# A nanobody against an MmcQ/YjbR family protein

The surface this nanobody covers is a patch of strands and flanking loops, mixing exposed hydrophobic side chains with lysines. It belongs to an MmcQ/YjbR family DNA-binding protein from Actinomycetota, possibly a single domain of it. All structures and binding outcomes here are computed; none comes from an experiment.

Target: MRARELRALCLEFNAAVEEFPFGPETSVFKVLGKMFALSALDGTPLTVNLKCDPDDAIRLREEHPAIAPGYHMNKRHWNTVTVGELPDRMVRELVEDSYDLVVAGLPRAERLRLDRG

Starting nanobody: EVQLVESGGGLVQTGGSLRLSCTASGSLADFYAMGWYRQVPGTQYELVAGIDSGLSAKYEDSVKGRFTISRDNAKNTLYLQMNSLKPEDTGMYYCAGLNMVLSVLSWGQGTQVTVSS

Predicted structure:
Amino acid sequence: MRARELRALCLEFNAAVEEFPFGPETSVFKVLGKMFALSALDGTPLTVNLKCDPDDAIRLREEHPAIAPGYHMNKRHWNTVTVGELPDRMVRELVEDSYDLVVAGLPRAERLRLDRG
Amino acid sequence: EVQLVESGGGLVQTGGSLRLSCTASGSLADFYAMGWYRQVPGTQYELVAGIDSGLSAKYEDSVKGRFTISRDNAKNTLYLQMNSLKPEDTGMYYCAGLNMVLSVLSWGQGTQVTVSS
């Protein structure tokens, strides 16, 4: 999966937006004010930082060299994924899981807005 | 909950210096990227300086060479050293950061910088 495909994937989710709070080099993907993915899309190798259930994060890191504790971030809840070292289907599932985890943590009223839109 | 608190603002003459500080109620290590925004009355917020977790710093063109951002995780403090101040630097300065624990962009309350001619 290349940077353009990764960006498109992150933006496919309902109400997903891309922001650059600290400049164009780092894309921050949000849903209703909460971050679910961060990437330096011009980086080599291409990586994406994704939110993950803490128990799943430990298991994934043990099973996949491409999945590491979040670099300079909350390692309990964030993984750094080297995108080119995983099947595209697995990257899609990891991004979707991050989005779903963030949505599940939203207040009920905000979750209902996503259902309507 | 993590709060950001700014200090070090004040009134200074053209050509003077100020050092802004920003402390977090939690750990500064919880922030992936941090920076200083300013708002001149009647304008939009602008990113003045940013620093990522790898300590790479970026500056708005009009402050480049005059301002220095630094991040000291051991002291739990973000700094902005402002030299050669001009009247156009007058504004409310906000510390901001990508809080990876809360998955949000966190903001401080702001500190006023006033540069007299």

Numbering is sequential along each chain, rather than following an antibody scheme. The nanobody's CDR3 lies against the target's strand residues Lys34 and Met35, while CDR1 and CDR2 reach the target loop bearing His72 and Met73. Framework residues meet another target loop at Pro21 and Phe22.

Each step alters the working design, the best up to that point, and is compared with it. Substituted residues are always the nanobody's, and their contact partners the target's.

## Step 1: p.Ala33Leu/p.Val104Asp

Ala33 in CDR1 rests on Phe22, and Val104 in CDR3 lies against Lys34. The pair is predicted to strengthen binding and becomes the working design. Leu33 reaches Thr26 as well as Phe22, while Asp104 forms a salt bridge with Lys34. Fuller packing and charge pairing could both contribute.

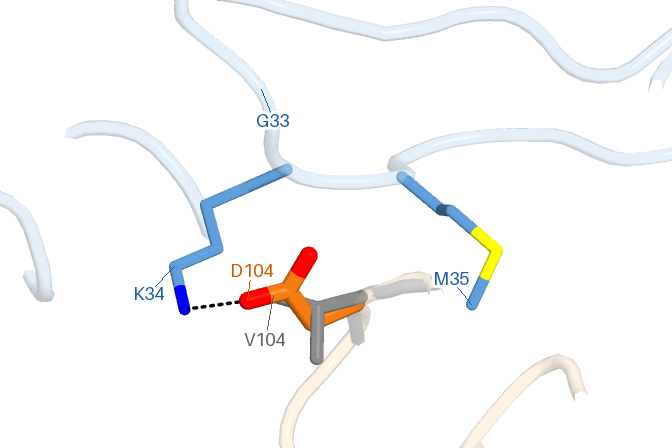
The p.Val104Asp substitution beside target Lys34 and Met35, with the old side chain gray, the new one orange and target residues blue. Throughout, dashed lines are the polar contacts of just the one model drawn; some don't hold up in repeat predictions, and the text doesn't count them.

## Step 2: p.Ser53Ala/p.Leu102Arg

Ser53 in CDR2 touches His72 and hydrogen-bonds to its backbone; Leu102 in CDR3 bonds to Lys34 through its own backbone. The variant is a better predicted binder and is carried forward. Ala53 keeps only the packing, and Arg102 keeps the backbone bond while bringing positive charge near Lys34. These contacts do not explain the gain.

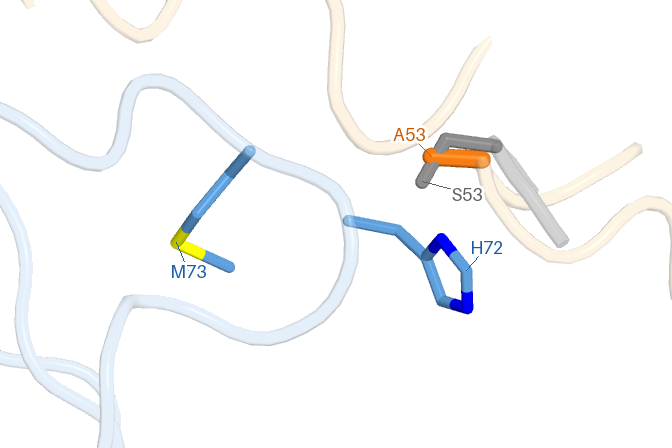
The p.Ser53Ala substitution with target His72 and Met73.

## Step 3: p.Gly35Ser/p.Ser103Thr

Gly35 in CDR1 only grazes Phe22. Ser103 in CDR3 lies against Lys34 and Met35, pairs backbones with Met35 and hydrogen-bonds to Lys51. Changing both is expected to reduce affinity sharply. No reliable complex emerges, perhaps because one of these sites has little spare room.

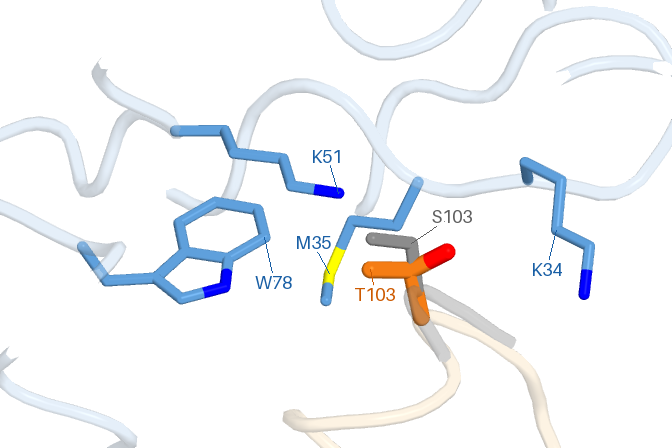
The p.Ser103Thr substitution among target Lys34, Met35, Lys51 and Trp78.

## Step 4: p.Ala53Gln/p.Met100Val

Ala53 touches His72, while Met100 in CDR3 nestles among Met35, Leu38, Met73 and Trp78, with a backbone bond to Trp78. This is a much poorer predicted binder. Gln53 adds Tyr71, and Val100 trades Leu38 for Asn74. Short, branched valine may fill this hydrophobic site less well than flexible methionine.

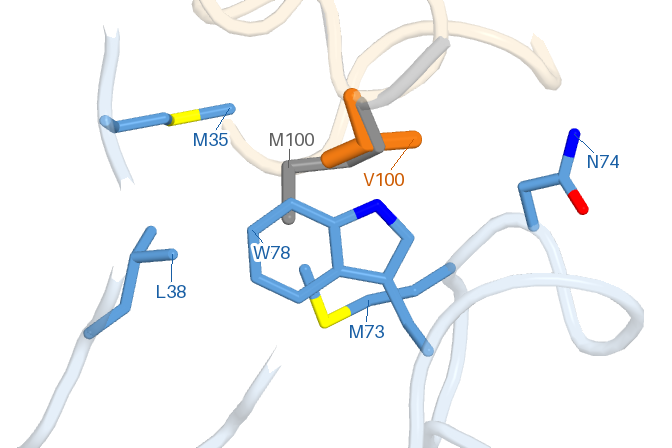
The p.Met100Val substitution among target Met35, Leu38, Met73, Asn74 and Trp78.

## Step 5: p.Gly35Arg/p.Leu98Arg

Gly35 sits at the edge of Phe22, and Leu98 in CDR3 contacts Phe22 and Met35. The arginines are predicted to weaken binding greatly. The nanobody cannot be placed with confidence, plausibly because bulky charges are hard to bury against this nonpolar patch.

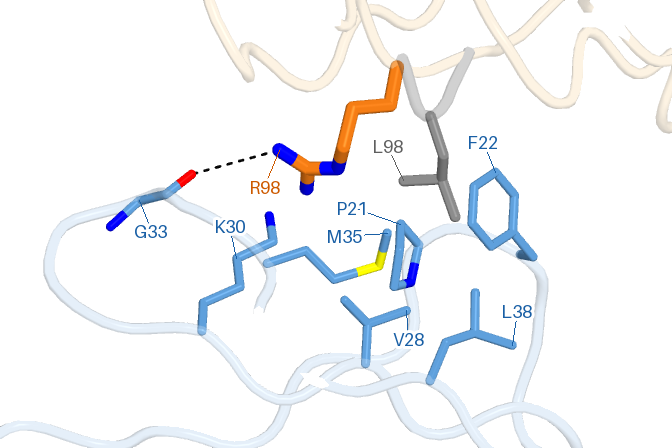
The p.Leu98Arg substitution near target Pro21, Phe22 and Met35.

## Step 6: p.Leu33Ile/p.Met34Tyr

In CDR1, Leu33 leans on Phe22 and Thr26, whereas Met34 scarcely reaches Phe22. Together these substitutions are expected to reduce affinity substantially. The pose shifts: Tyr34 meets Phe22, Ile33 has no consistent partner, and the nanobody's Ser103 loses its packing against Met35. Reshaping CDR1 may disturb the fit well beyond that loop.

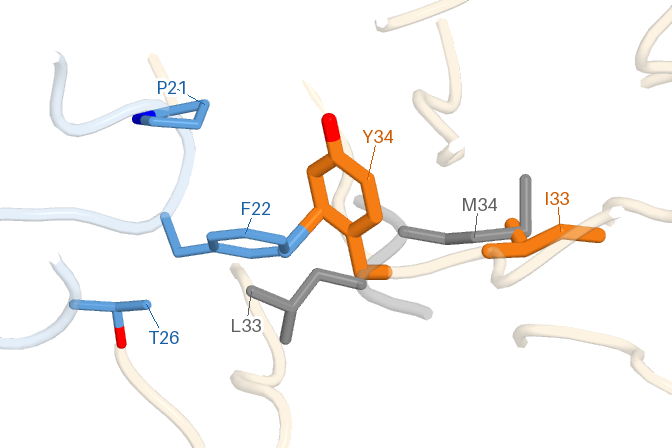
The p.Leu33Ile/p.Met34Tyr substitutions with target Pro21, Phe22 and Thr26.

## Step 7: p.Gly54Asn/p.Asp104Phe

Gly54 in CDR2 brushes His72, and Asp104 holds the salt bridge to Lys34. The result is a far poorer predicted binder, without a dependable bound arrangement. Phenylalanine cannot pair with lysine's charge, and asparagine may also strain the loop where glycine stood.

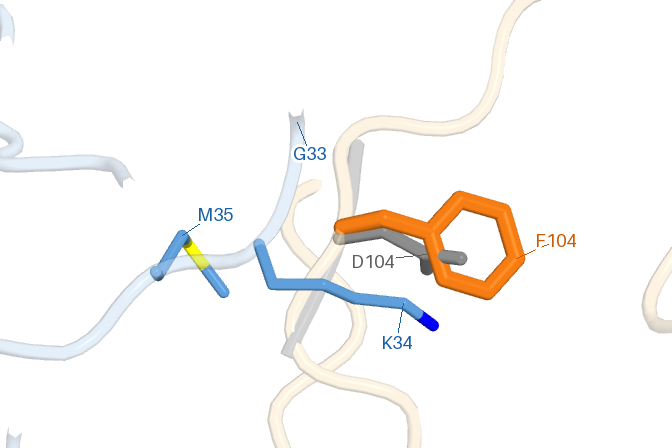
The p.Asp104Phe substitution beside target Gly33, Lys34 and Met35.

## Step 8: p.Gly54Ile/p.Asn99Gln

Both sites are peripheral, with Gly54 skimming His72 and Asn99 in CDR3 skimming Met35. Binding is predicted to weaken markedly, and the placement is again uncertain. Such light contacts explain little; either original residue may instead support the shape of its loop.

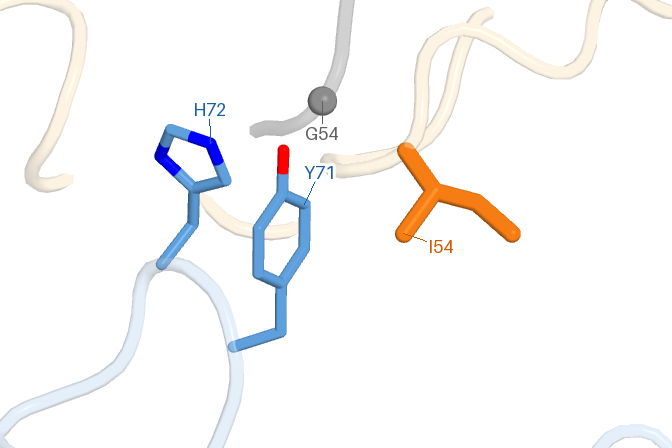
The p.Gly54Ile substitution near target Tyr71 and His72.

## Step 9: p.Phe31Asn/p.Met100Leu

Phe31 in CDR1 makes glancing contact with His72, and Met100 spans Met35, Leu38, Met73 and Trp78. A large reduction in affinity is expected. Asn31 finds no stable partner, while Leu100 retains Met73 and Trp78 but loses Met35 and Leu38. As with valine, branching may prevent a complete fit.

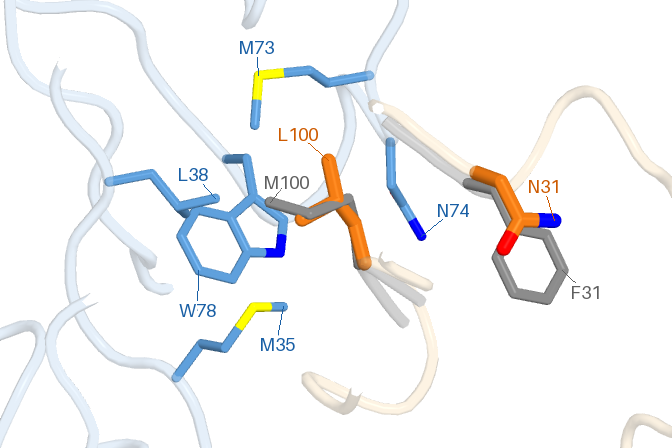
The p.Phe31Asn/p.Met100Leu substitutions with target Met35, Leu38, Met73 and Trp78.

## Step 10: p.Asn99Tyr/p.Asp104Trp

Asn99 lies at the margin of Met35, and Asp104 pairs with Lys34. With aromatics at both positions, the nanobody is a much poorer predicted binder and has no well-defined position on the target. Losing the salt bridge is a plausible cause, although added bulk in CDR3 could matter too.

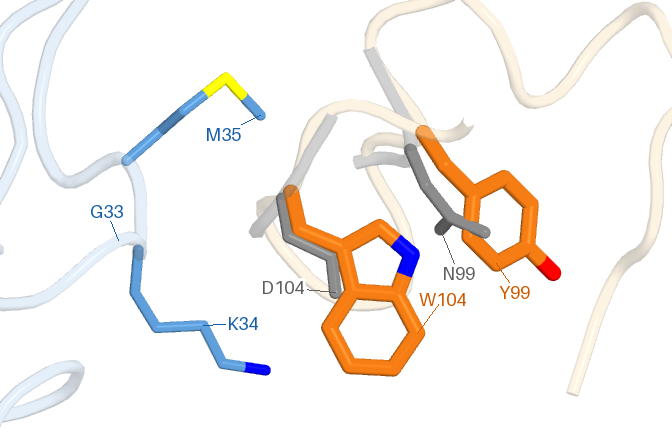
The p.Asn99Tyr/p.Asp104Trp substitutions near target Lys34 and Met35.

## Step 11: p.Tyr32Trp/p.Lys58Val

Tyr32 in CDR1 rests against Met73. Lys58 in CDR2 forms a salt bridge with Glu25 and a hydrogen bond to the Phe22 backbone. These changes are predicted to weaken binding. Trp32 spreads across Thr26, Leu38, His72 and Met73, but Val58 makes no lasting contact. Losing touch with the Phe22 loop may outweigh the broader aromatic packing.

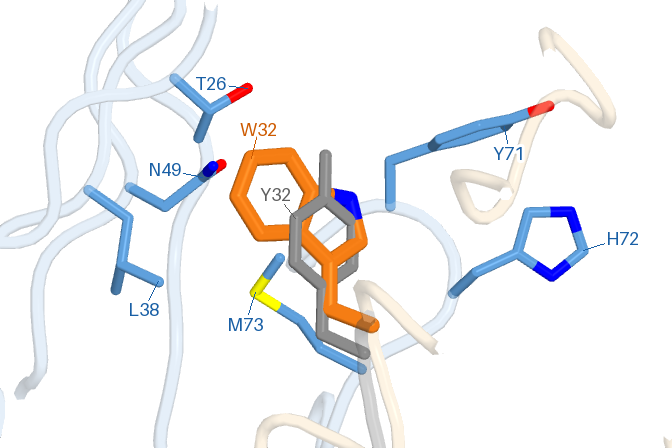
The p.Tyr32Trp substitution among target Thr26, Leu38, His72 and Met73.

## Step 12: p.Phe31Ala/p.Lys58His

Phe31 grazes His72, while Lys58 engages Glu25 and the Phe22 backbone. This pair is expected to enhance affinity greatly and becomes the working design. His58 gives up those polar links to lie against Gly23 and Pro24. Ala31 remains peripheral, but the nanobody's neighboring Asp30 now touches and hydrogen-bonds to His72. The smaller side chain may let CDR1 settle closer, though the histidine could equally drive the gain.

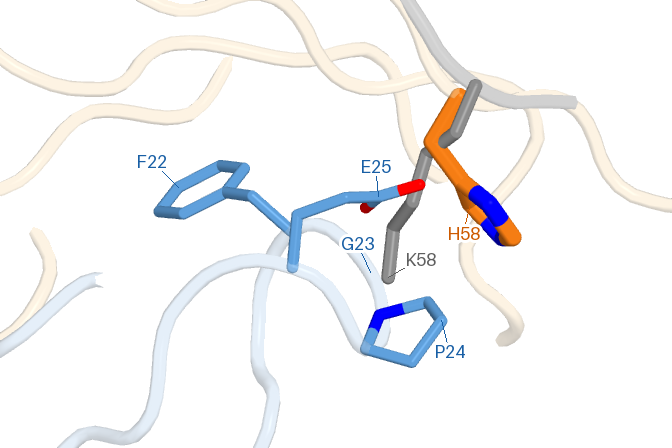
The p.Lys58His substitution with target Phe22, Gly23, Pro24 and Glu25, the old binder superposed on the new pose.

## Step 13: p.Tyr32Ile/p.Gly35Arg

Tyr32 now contacts Leu38, Tyr71, His72 and Met73 and pairs backbones with His72; Gly35 still just reaches Phe22. Replacing them is predicted to weaken binding severely, leaving no trustworthy pose. Every variant that replaces Gly35 shares this result, suggesting little room there, though losing the tyrosine ring may contribute.

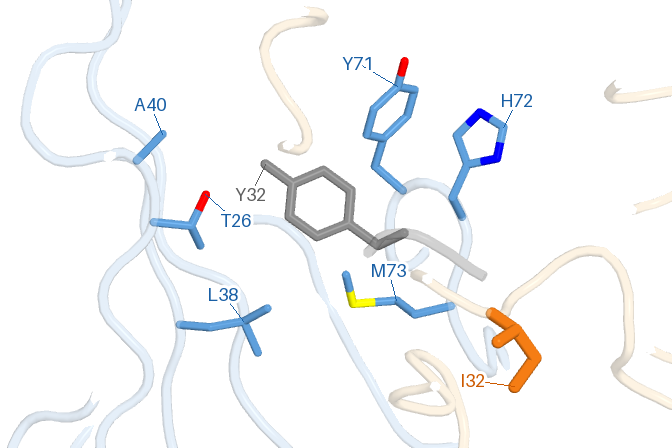
The p.Tyr32Ile substitution near target Leu38, Tyr71, His72 and Met73, the variant superposed on the earlier design's pose.

## Step 14: p.His58Lys/p.Asp104Glu

His58 lies on Gly23 and Pro24, and Asp104 now bridges to both Lys30 and Lys34. The variant is a far poorer predicted binder. Lys58 touches Glu25 without recovering its salt bridge, Glu104 pairs only with Lys34, and the nanobody's Asp30 loses its backbone bond to His72. Since Ala31 remains, it evidently cannot secure the step 12 gain regardless of these positions.

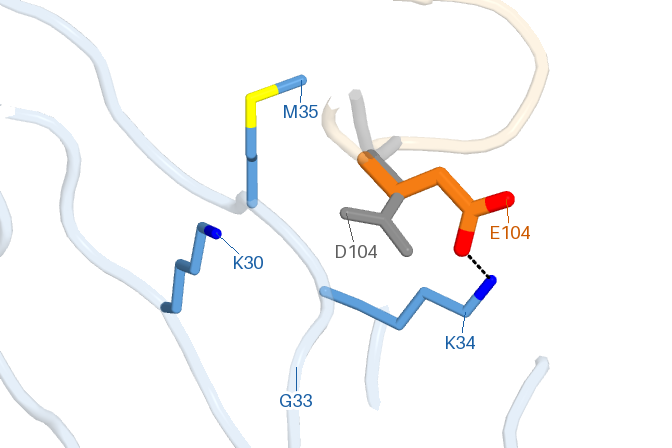
The p.Asp104Glu substitution beside target Lys30 and Lys34.

## Step 15: p.Asp30Trp/p.Ser103Thr

Asp30 in CDR1 hydrogen-bonds to His72 through both backbone and side chain, while Ser103 bonds to Lys51 and the Met35 backbone. The combination is expected to reduce affinity. Trp30 only brushes His72 and Met73, and Thr103 keeps the backbone pairing but loses Lys51. The missing hydrogen bonds probably account for the decline. Threonine permits a pose here, which points toward Ser35 as the larger problem in step 3.

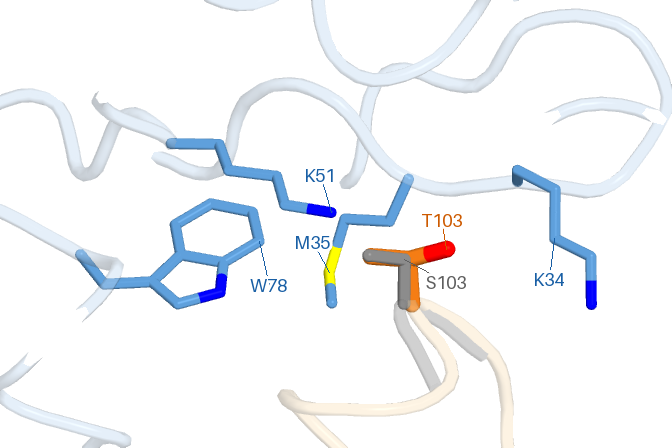
The p.Ser103Thr substitution with target Lys34, Met35, Lys51 and Trp78.

## Step 16: p.Asp30Asn/p.Leu98Tyr

Asp30 grips His72, and Leu98 sits against Phe22 and Met35. Predicted binding weakens considerably. Asn30 keeps its packing and backbone bond but loses the side-chain bond. Tyr98 adds Pro21 and Val28, while the nanobody's Tyr32 leaves Met73. The larger ring may unsettle neighboring contacts, though the change at 30 could also be responsible.

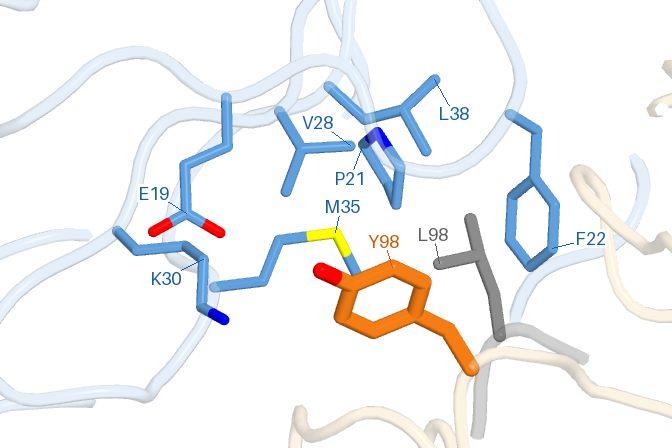
The p.Leu98Tyr substitution among target Pro21, Phe22, Val28 and Met35.

## Step 17: p.His58Phe/p.Arg102Ser

His58 covers Gly23 and Pro24, while Arg102 bonds through its backbone to Lys34, close to that residue's like charge. Affinity is expected to be much reduced, and no convincing complex forms. The earlier contacts offer no clear reason, since phenylalanine keeps a ring and serine removes a possible repulsion.

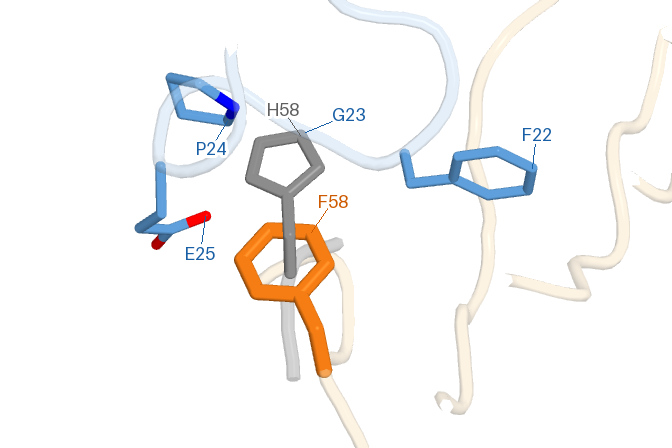
The p.His58Phe substitution beside target Phe22, Gly23, Pro24 and Glu25.

## Step 18: p.Ser103Asn/p.Leu105Asn

Ser103 links to Lys51 and the Met35 backbone, and Leu105 in CDR3 covers Pro21 and Phe22. The asparagines make a much poorer predicted binder. Asn103 still bonds to the Met35 backbone but loses both the backbone-to-backbone pairing and Lys51. Asn105 only skims Pro21, Phe22 and Lys30. Both the strand pairing and the hydrophobic cover probably matter.

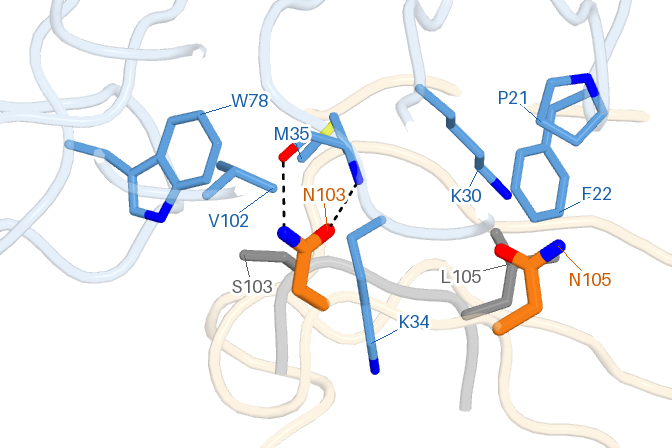
The p.Ser103Asn/p.Leu105Asn substitutions with target Pro21, Phe22, Lys34 and Met35.

## The final design and what the target wants

The best design comes from step 12 and carries p.Phe31Ala/p.Ala33Leu/p.Ser53Ala/p.Lys58His/p.Leu102Arg/p.Val104Asp. It is a far better predicted binder than the starting nanobody, with a confidently modelled interface.

Final nanobody: EVQLVESGGGLVQTGGSLRLSCTASGSLADAYLMGWYRQVPGTQYELVAGIDAGLSAHYEDSVKGRFTISRDNAKNTLYLQMNSLKPEDTGMYYCAGLNMVRSDLSWGQGTQVTVSS

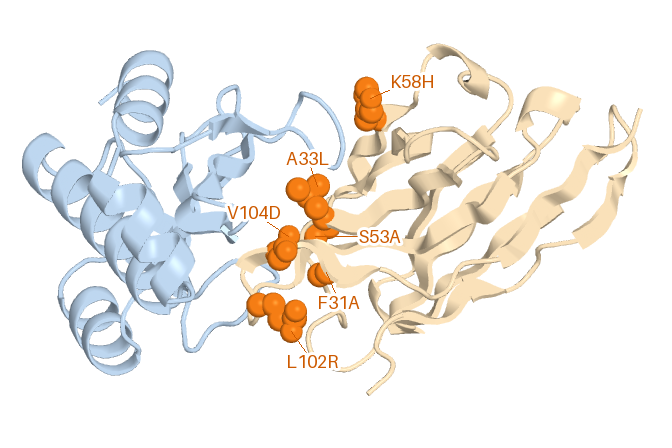
The final complex, with the target pale blue, the binder pale orange and side chains that differ from the start as orange spheres.

Because substitutions come in pairs, individual preferences remain inferences. The predictions favor hydrophobic cover around target Phe22, supplied by nanobody Leu33, Leu47, Leu98 and Leu105, with His58 against target Gly23 and Pro24. They also favor flexible methionine at nanobody position 100, against target Met35, Met73 and Trp78, and tyrosine at 32 along the target's His72 loop.

The favored polar side chains are short: nanobody Asp30 for target His72, Ser103 for target Lys51 and the Met35 backbone, and Asp104 for target Lys30 and Lys34. Nanobody Ala31, Ala53 and Arg102 accompany predicted gains, though their own roles are unresolved.

On the nanobody, the predictions argue against replacing Gly35, Gly54 or Asn99, against branching at 100, against charged or polar residues at 98 and 105, and against aromatics at 104. Extra bulk that adds contacts is not favored when it comes at the cost of these well-placed interactions.